# Editing a minibinder against ribosomal protein uL11

The target was protein uL11 of the large ribosomal subunit of Brachyspira hyodysenteriae. Its binding site spanned the N-terminal segment, a face of strands and neighbouring helices, with hydrophobic patches bordered by basic side chains. All structures and binding effects here were computed, not measured, and may be mistaken.

Target sequence: MAKKVVGIVKVRIPGGEATPAPPLGPALGQKQIQIAAFVKDFNAKTSKMKGQLLNTYITVYEDKTYTFVTKGTSTSTLIKKKLGIEKGSGEPNKTKVATINQKQLEEIAQEKMAYMSANDIEAAKKIVAGTARAMGIKVE

Starting binder sequence: SREDLFVEILILFMFWLFDNKGDDEEDGGIEYLDEFAEVAHKAYGFSKEELEEFKEWYKERVQ

A model of the two together, with the target as the first chain:
């Protein structure tokens, strides 16, 4: 049975420096999740991002478990970098590559997983594929 | 399940917000749901009915 989502919390948290103090603690306490566990998990995931205030979405389930995602390098930037696409360089008015293969998609998806609490490569691949399609890139 | 579908769309929405919108949206991106729904229909292949249901599901749960 799929777990029911009971809340979605948007917070801005200093990378590597989350604390149980307001506003984070009260926001999470209302959903009855383990604040200390979240702080530990978030700080571990974002330890290299100190000095940044990170937009974070926390999904809270009825059994008091949670997942979160946090802002990182944009998916479009990762795709451009992997495919060598640069508008305004290389070609004056067209991209050189219009196709992403499954190997490239997997590699980019692995990078995106650093910004997700869940270790779900299939979700990350869907994010990358959808972004590629929105950019006009063919997904093989 | 319907809940699994909405969680899938939710994750796509959150990363779409990160990639396409600024850091200062206050309402969890409610004002951008219609724009996202158009992209999600075209780029991810969700039906318009699924996306309308997702928008209401999200509004009931954010904040």
């Amino acid at each position: 049975m799929a777990k029911k989502v009971v809340g979605i919390v948007k917070v801005r948290i200093p990378g590597g420096e989350a604390t149980p103090a307001p506003p984070l603690g009260p926001a999470l306490g209302q959903k009855q999740i383990q604040i200390a566990a979240f702080v530990k998990d978030f700080n571990a995931k974002t330890s290299k991002m100190k000095g940044q205030l990170l937009n974070t979405y926390i999904t809270v389930y009825e059994d008091k478990t949670y997942t979160f995602v946090t802002k990182g390098t944009s998916t479009s930037t990762l795709i451009k970098k992997k495919l060598g696409i640069e508008k305004g360089s290389g070609e004056p008015n067209k991209t050189k590559v219009a196709t992403i293969n499954q190997k490239q998609l997997e590699e980019i998806a692995q990078e995106k997983m650093a910004y997700m609490s869940a270790n779900d490569i299939e979700a990350a691949k869907k994010i990358v594929a959808g972004t590629a399609r929105a950019m006009g890139i063919k997904v093989e | 399940s319907r809940e699994d579908l909405f969680v899938e769309i939710l994750i796509l929405f959150m990363f779409w917000l990160f990639d396409n919108k600024g850091d200062d949206e206050e309402d969890g991106g409610i004002e951008y749901l219609d724009e996202f729904a158009e992209v999600a229909h075209k780029a991810y292949g969700f039906s318009k009915e699924e996306l309308e249901e997702f928008k209401e599901w999200y509004k009931e749960r954010v904040q």

The 63-residue binder had three helices. Helix 1 ran across the site, helix 2 reached target G130 and A134, and helix 3 lay against target V5 and I8. Each variant was made from the working design, the best so far, and compared with it.

## 1. Y44I/R61E

Y44I/R61E: a far worse binder, by prediction. In helix 2, binder Y44 had rested on target G130. In helix 3, R61 had lain against target V5 and I8 and hydrogen-bonded to the backbone of both. The variant could not be placed reliably, so the effects of losing the ring and reversing the charge were unresolved. Neither edit was kept.

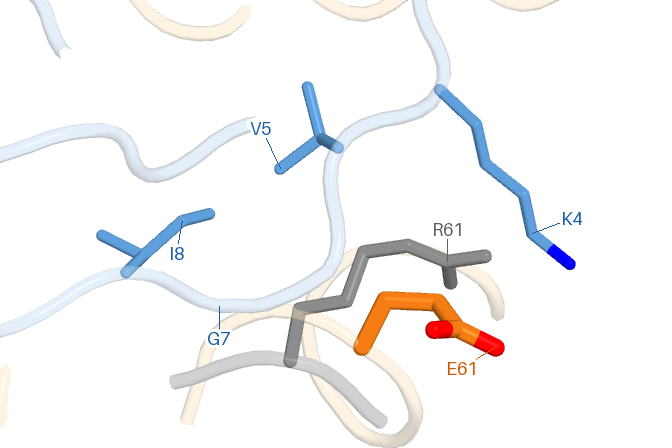
R61E laid onto the earlier pose near target K4, V5, G7 and I8, with the old side chain gray, the new one orange and target residues blue. In every panel, a dashed line is a polar contact in that particular model; the text follows the consensus of the predictions, so the two can differ.

## 2. E3L/I11V

Entry for E3L/I11V; relative to the working design, predicted binding deteriorated sharply. In helix 1, binder E3 had touched target K4 and hydrogen-bonded to the V5 backbone, while binder I11 had met target I127. No dependable pose emerged. Removing a carboxylate near lysines or shortening a hydrophobic side chain could each have contributed. The starting design stayed.

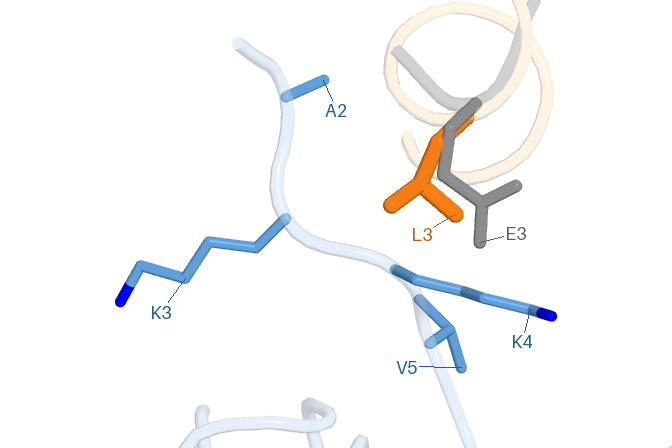
E3L superimposed on the earlier pose, beside target A2, K3, K4 and V5.

## 3. L12A/F15W

With L12A/F15W, the modelled association with the target improved. In helix 1, the smaller A12 kept target I127 but let go of K126. Binder W15 retained target K112, M116 and I127, exchanging V69 and Y115 for A124. Binder I11 also gained target M116, and binder Y44 gained target I127.

The larger indole may have filled the space among the target helices better, with alanine making room, although neither edit was tested alone. Both entered the working design.

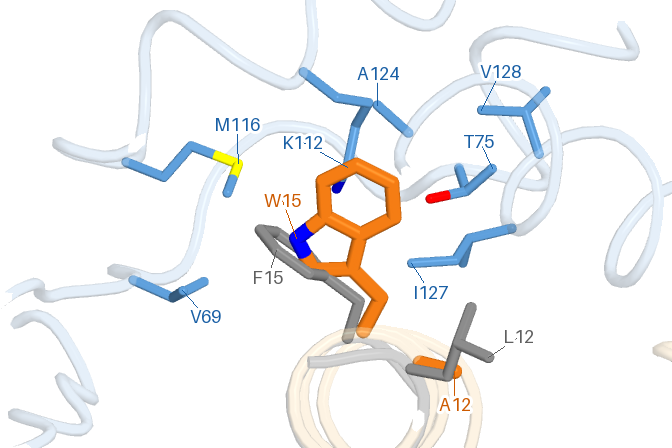
F15W and L12A with target V69, K112, M116, A124 and I127.

## 4. F6L/G28Y

F6L/G28Y appeared beneficial to predicted binding. Position 6 in helix 1 made no lasting target contact as either residue. In the following loop, G28 had only grazed target Y57, whereas Y28 lay against target V9, K10 and Y57 and hydrogen-bonded to the K10 backbone. This new foothold on the strands made tyrosine the likelier contributor, though the pairing left that unproven. Both edits were carried forward.

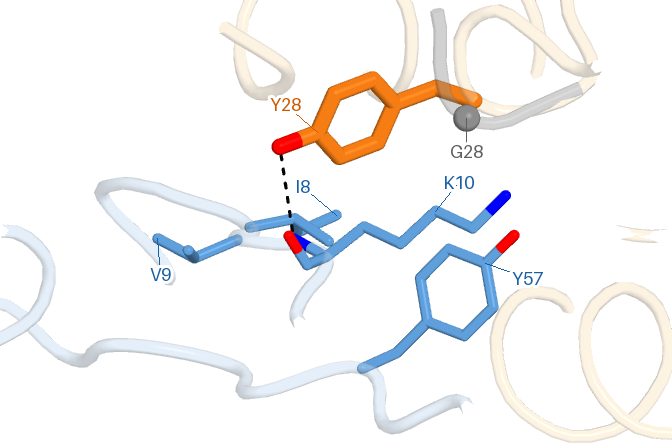
G28Y beside target I8, V9, K10 and Y57.

## 5. D19S/Y44T

For computed binding to the target, D19S/Y44T was strongly detrimental. In helix 1, D19 had contacted target S74 and T75 and hydrogen-bonded to the backbones of T75 and S76, at the start of a helix, where exposed amides suit a carboxylate. S19 bonded only to target S76.

Binder T44 lost tyrosine's packing on target I127 and G130 and its hydrogen bond to T131. Either set of losses could have mattered, and both edits were dropped.

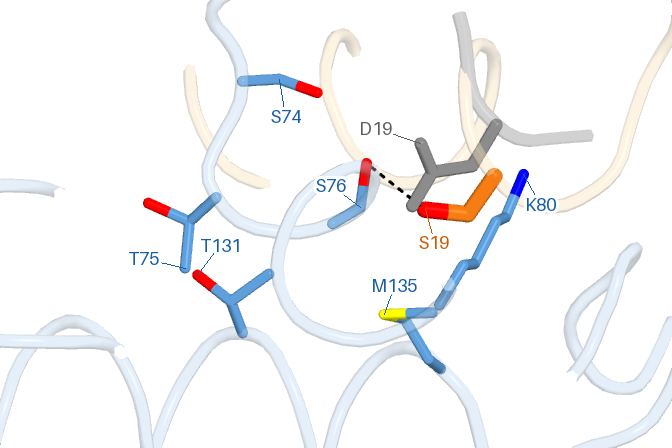
D19S near target S74, T75, S76 and T131.

## 6. L10V

When L10V was made, the binder was predicted to bind about equally well. Leucine in helix 1 had leaned on target I8, which the shorter valine scarcely reached. Binder M14 picked up target I8 and V69, perhaps compensating. The working design retained L10.

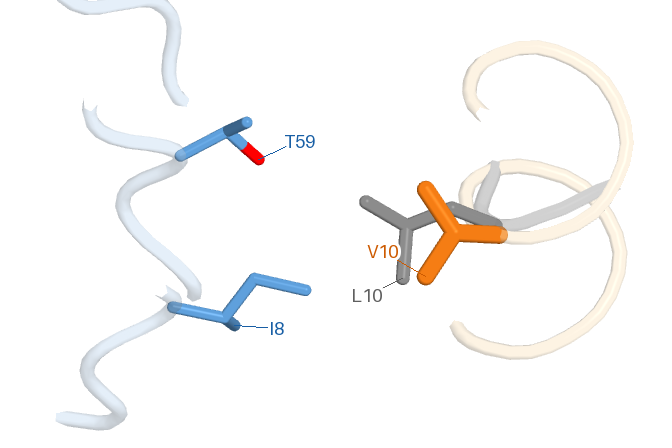
L10V next to target I8 and T59.

## 7. W15G/Y28W

W15G/Y28W: a much weaker binder in the model. G15 lost the indole's contacts with target K112, M116, A124 and I127, and glycine also tends to destabilize helices. In the loop, W28 covered the same target residues as tyrosine and added I8, but lacked the bond to the K10 backbone. Emptying position 15 seemed the larger cost, though it was not isolated. The pair was discarded.

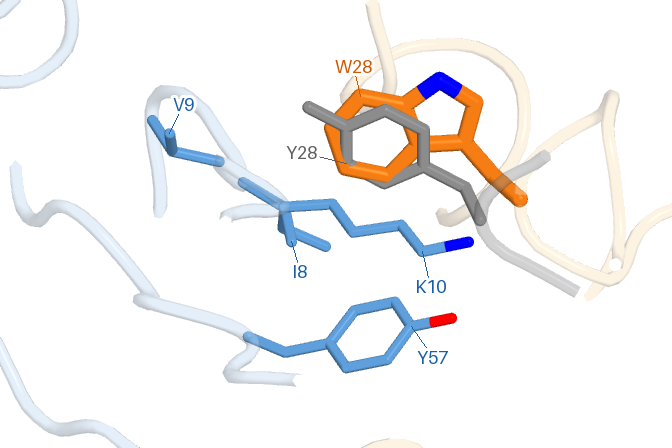
Y28W with target I8, V9, K10 and Y57.

## 8. W15F/Y28G

Entry for W15F/Y28G; against the working design, computed binding deteriorated. Both edits restored starting residues. Binder F15 regained target V69 but gave up A124, while binder G28 lost target V9 and K10 and merely brushed Y57. The result supported the value of W15 and Y28 as a pair, without showing each one's share, and both stayed.

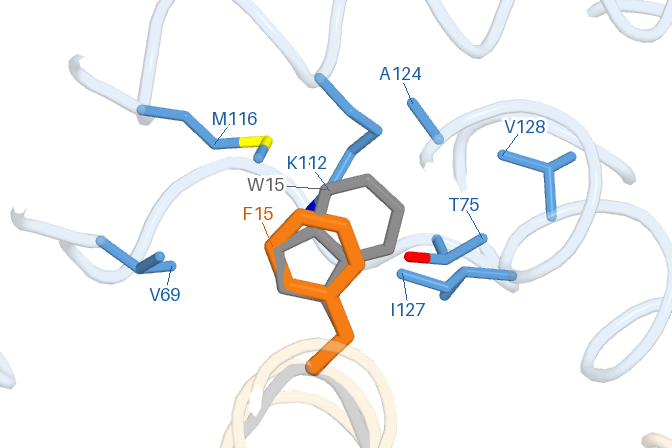
W15F among target V69, K112, M116, A124 and I127.

## 9. E3Y/A43M

With E3Y/A43M, the predicted association weakened. Binder Y3 only skimmed target A2 and K3, losing glutamate's contact with K4 and its bond to the V5 backbone. In helix 2, M43 did what alanine had done, touching target R133 and A134 and bonding to R133 through its own backbone. The contacts therefore pointed toward position 3, although a cost from methionine's bulk remained possible. Neither edit was adopted.

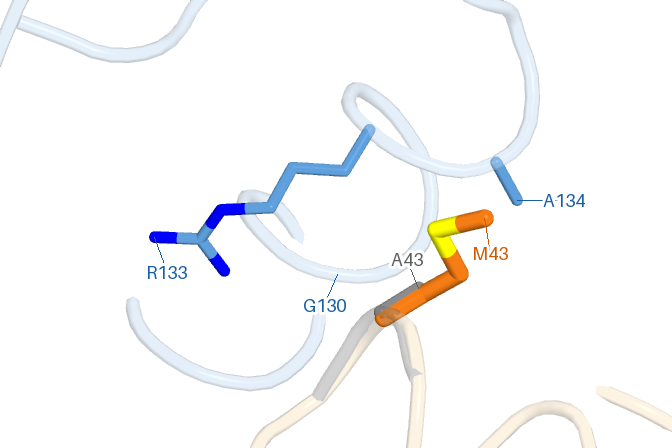
A43M alongside target G130, R133 and A134.

## 10. M14I

M14I appeared to benefit modelled binding. In helix 1, methionine had contacted target Y57, whereas isoleucine engaged both Y57 and V69. Binder F18 also regained target N55.

Methionine had reached target V69 in several variants that brought no gain, so that contact alone was an incomplete explanation. The branched, less flexible isoleucine may have fitted this hydrophobic strand surface more snugly. I14 joined the working design.

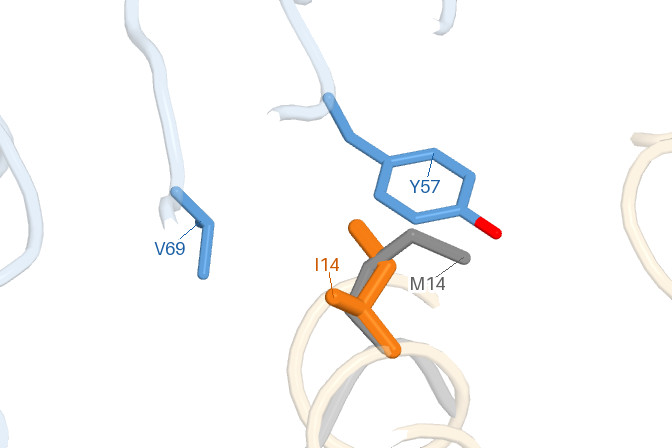
M14I facing target Y57 and V69.

## 11. I14M/Y44F

For predicted binding, I14M/Y44F was detrimental. Binder M14 kept target Y57 but lost V69. Binder F44 still covered target I127 and G130 but, lacking a hydroxyl, made no hydrogen bond to T131. Undoing the previous gain could have explained the decline by itself, so the hydroxyl's worth remained uncertain. I14 and Y44 were retained.

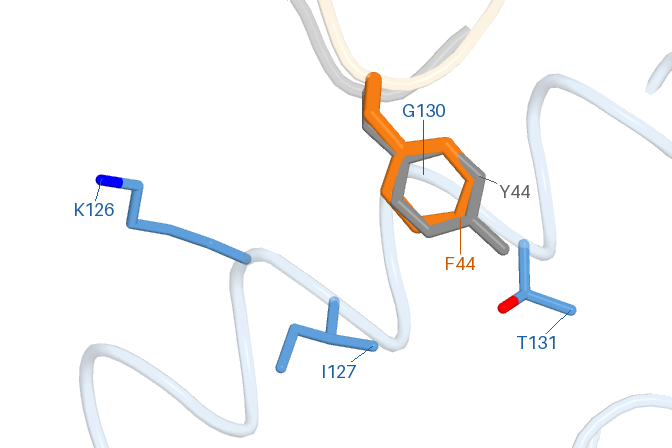
Y44F near target K126, I127, G130 and T131.

## 12. I30V

Once I30V was made, the binder was expected to bind about as well as before. Neither side chain at this helix 2 position made persistent contact with the target, which probably explained why removing a methyl group mattered little. The edit was not carried forward.

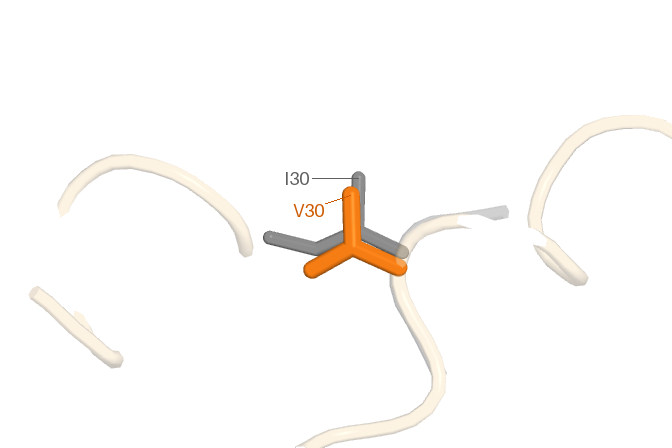
I30V, with no target residue close enough to be drawn.

## 13. I11K

I11K: a poorer binder, as computed. Isoleucine in helix 1 had contacted target M116 and I127, while lysine kept only M116. Nearby, binder E8 lost target A123. This single edit suggested that the nonpolar patch preferred a branched hydrocarbon to a flexible chain whose charge is costly to shield from water. I11 stayed.

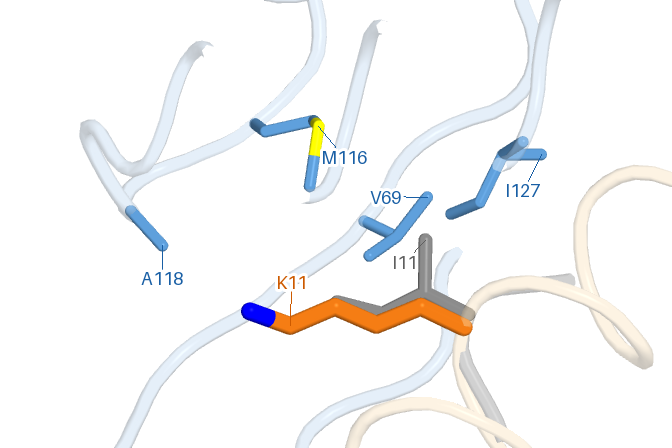
I11K with target V69, M116, A118 and I127.

## 14. E3Y/L17T

Entry for E3Y/L17T; relative to the working design, predicted binding fell steeply. Binder E3 had held target K4 and V5, whereas binder L17 had only a glancing contact with target Y57. The variant's placement was too uncertain for contacts to explain the result. E3Y had also featured in the decline of variant 9, and threonine may additionally have unsettled helix 1. Both edits were rejected.

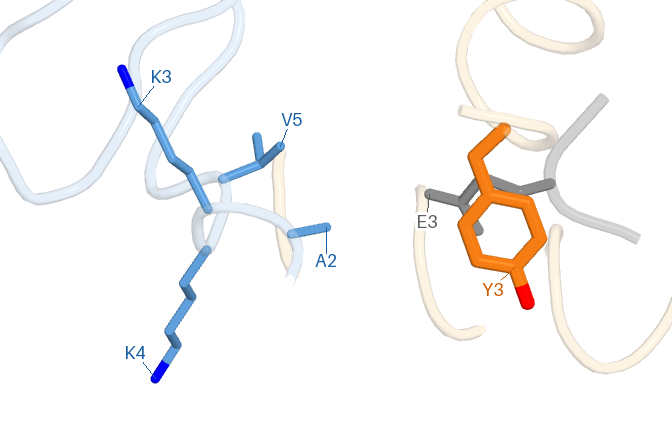
E3Y by target A2, K3, K4 and V5.

## 15. L17N/Y44D

With L17N/Y44D, the computed association deteriorated. Binder N17, like leucine, hardly met target Y57. Binder D44 traded tyrosine's packing and hydrogen bond for faint contacts with target K126, I127, G130 and T131, suggesting that a short, charged side chain could not cover this helix face. Farther away, binder Y28 lost target V9 and K10, a change not traceable to either edit alone. The working design was unchanged.

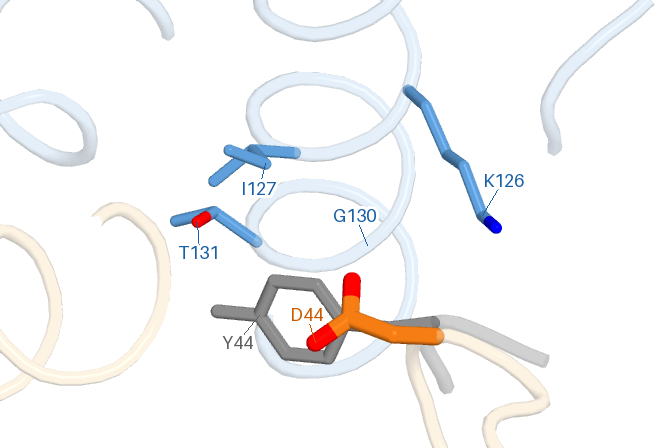
Y44D opposite target K126, I127, G130 and T131.

## 16. W15D/Y44E

W15D/Y44E appeared severely detrimental to predicted binding. Binder D15 abandoned tryptophan's partners for target T75 and T131, hydrogen-bonding to the latter, and binder E44 only grazed target R133. The salt bridge from binder E8 to target K126 also disappeared. Despite the basic residues nearby, carboxylates apparently could not replace the packing of the two rings. Neither edit was kept.

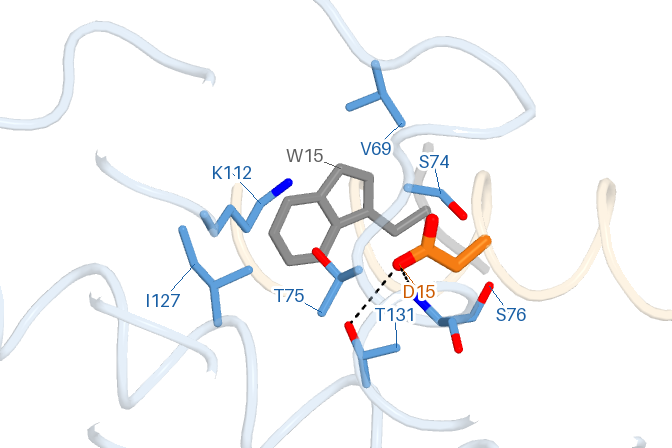
W15D amid target T75, K112, I127 and T131.

## 17. W57L/R61K

For modelled binding, W57L/R61K was roughly neutral. In helix 3, L57 lost target I8 and kept only a slight touch on V5. Binder K61 lost arginine's bond to the target V5 backbone but lay along V5, V6, G7 and I8 and preserved the main-chain hydrogen bond with I8. That bond and a similarly long, basic side chain may have sufficed. W57 and R61 remained in the working design.

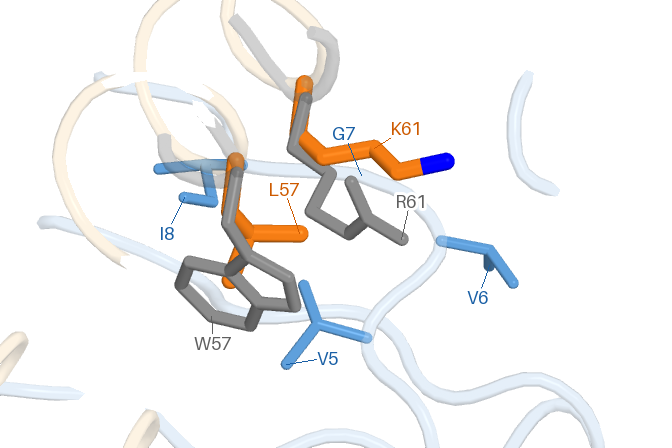
R61K and W57L along target V5, V6, G7 and I8.

## What the target wanted from a binder

The best design overall was variant 10, carrying F6L/L12A/M14I/F15W/G28Y. It was predicted to bind far better than the start, with a confidently modelled interface.

Final binder sequence: SREDLLVEILIAFIWWLFDNKGDDEEDYGIEYLDEFAEVAHKAYGFSKEELEEFKEWYKERVQ

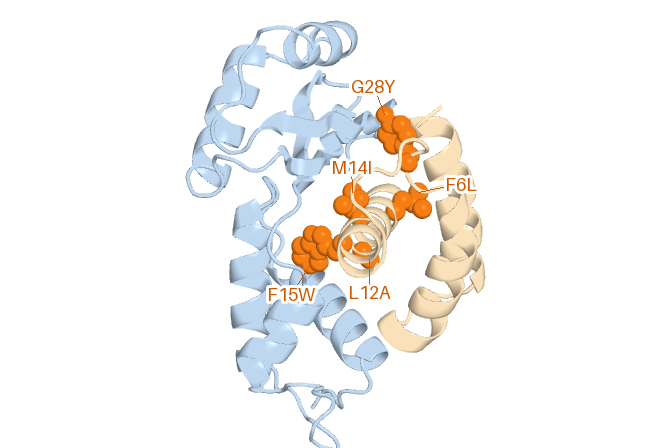
The final complex, with the target pale blue, the binder pale orange and side chains that differ from the start as orange spheres.

The predictions favored a hydrophobic face on binder helix 1: branched I11 on target M116 and I127, branched I14 on target Y57 and V69, and a large aromatic W15, paired with a small A12, against the target helices. Tyrosines flanked this face, with binder Y28 on target V9 and K10 and binder Y44 on target I127, G130 and T131, each combining packing with a hydrogen bond.

The favored designs kept acidic side chains where polar partners were available: binder E3 at the target V5 backbone and binder D19 at the target T75 and S76 backbones. Salt bridges from binder E8 and D23 to target K126 and K71, respectively, and the packing of binder F18 were present but never tested by an edit.

The predictions tolerated smaller hydrophobic residues at binder positions 10 and 30, and leucine at 57 together with lysine at 61. They argued against lysine at 11 and, on the evidence of paired edits only, against glycine or aspartate at 15, glycine at 28, nonaromatic residues at 44, and removal of the carboxylates at 3 and 19.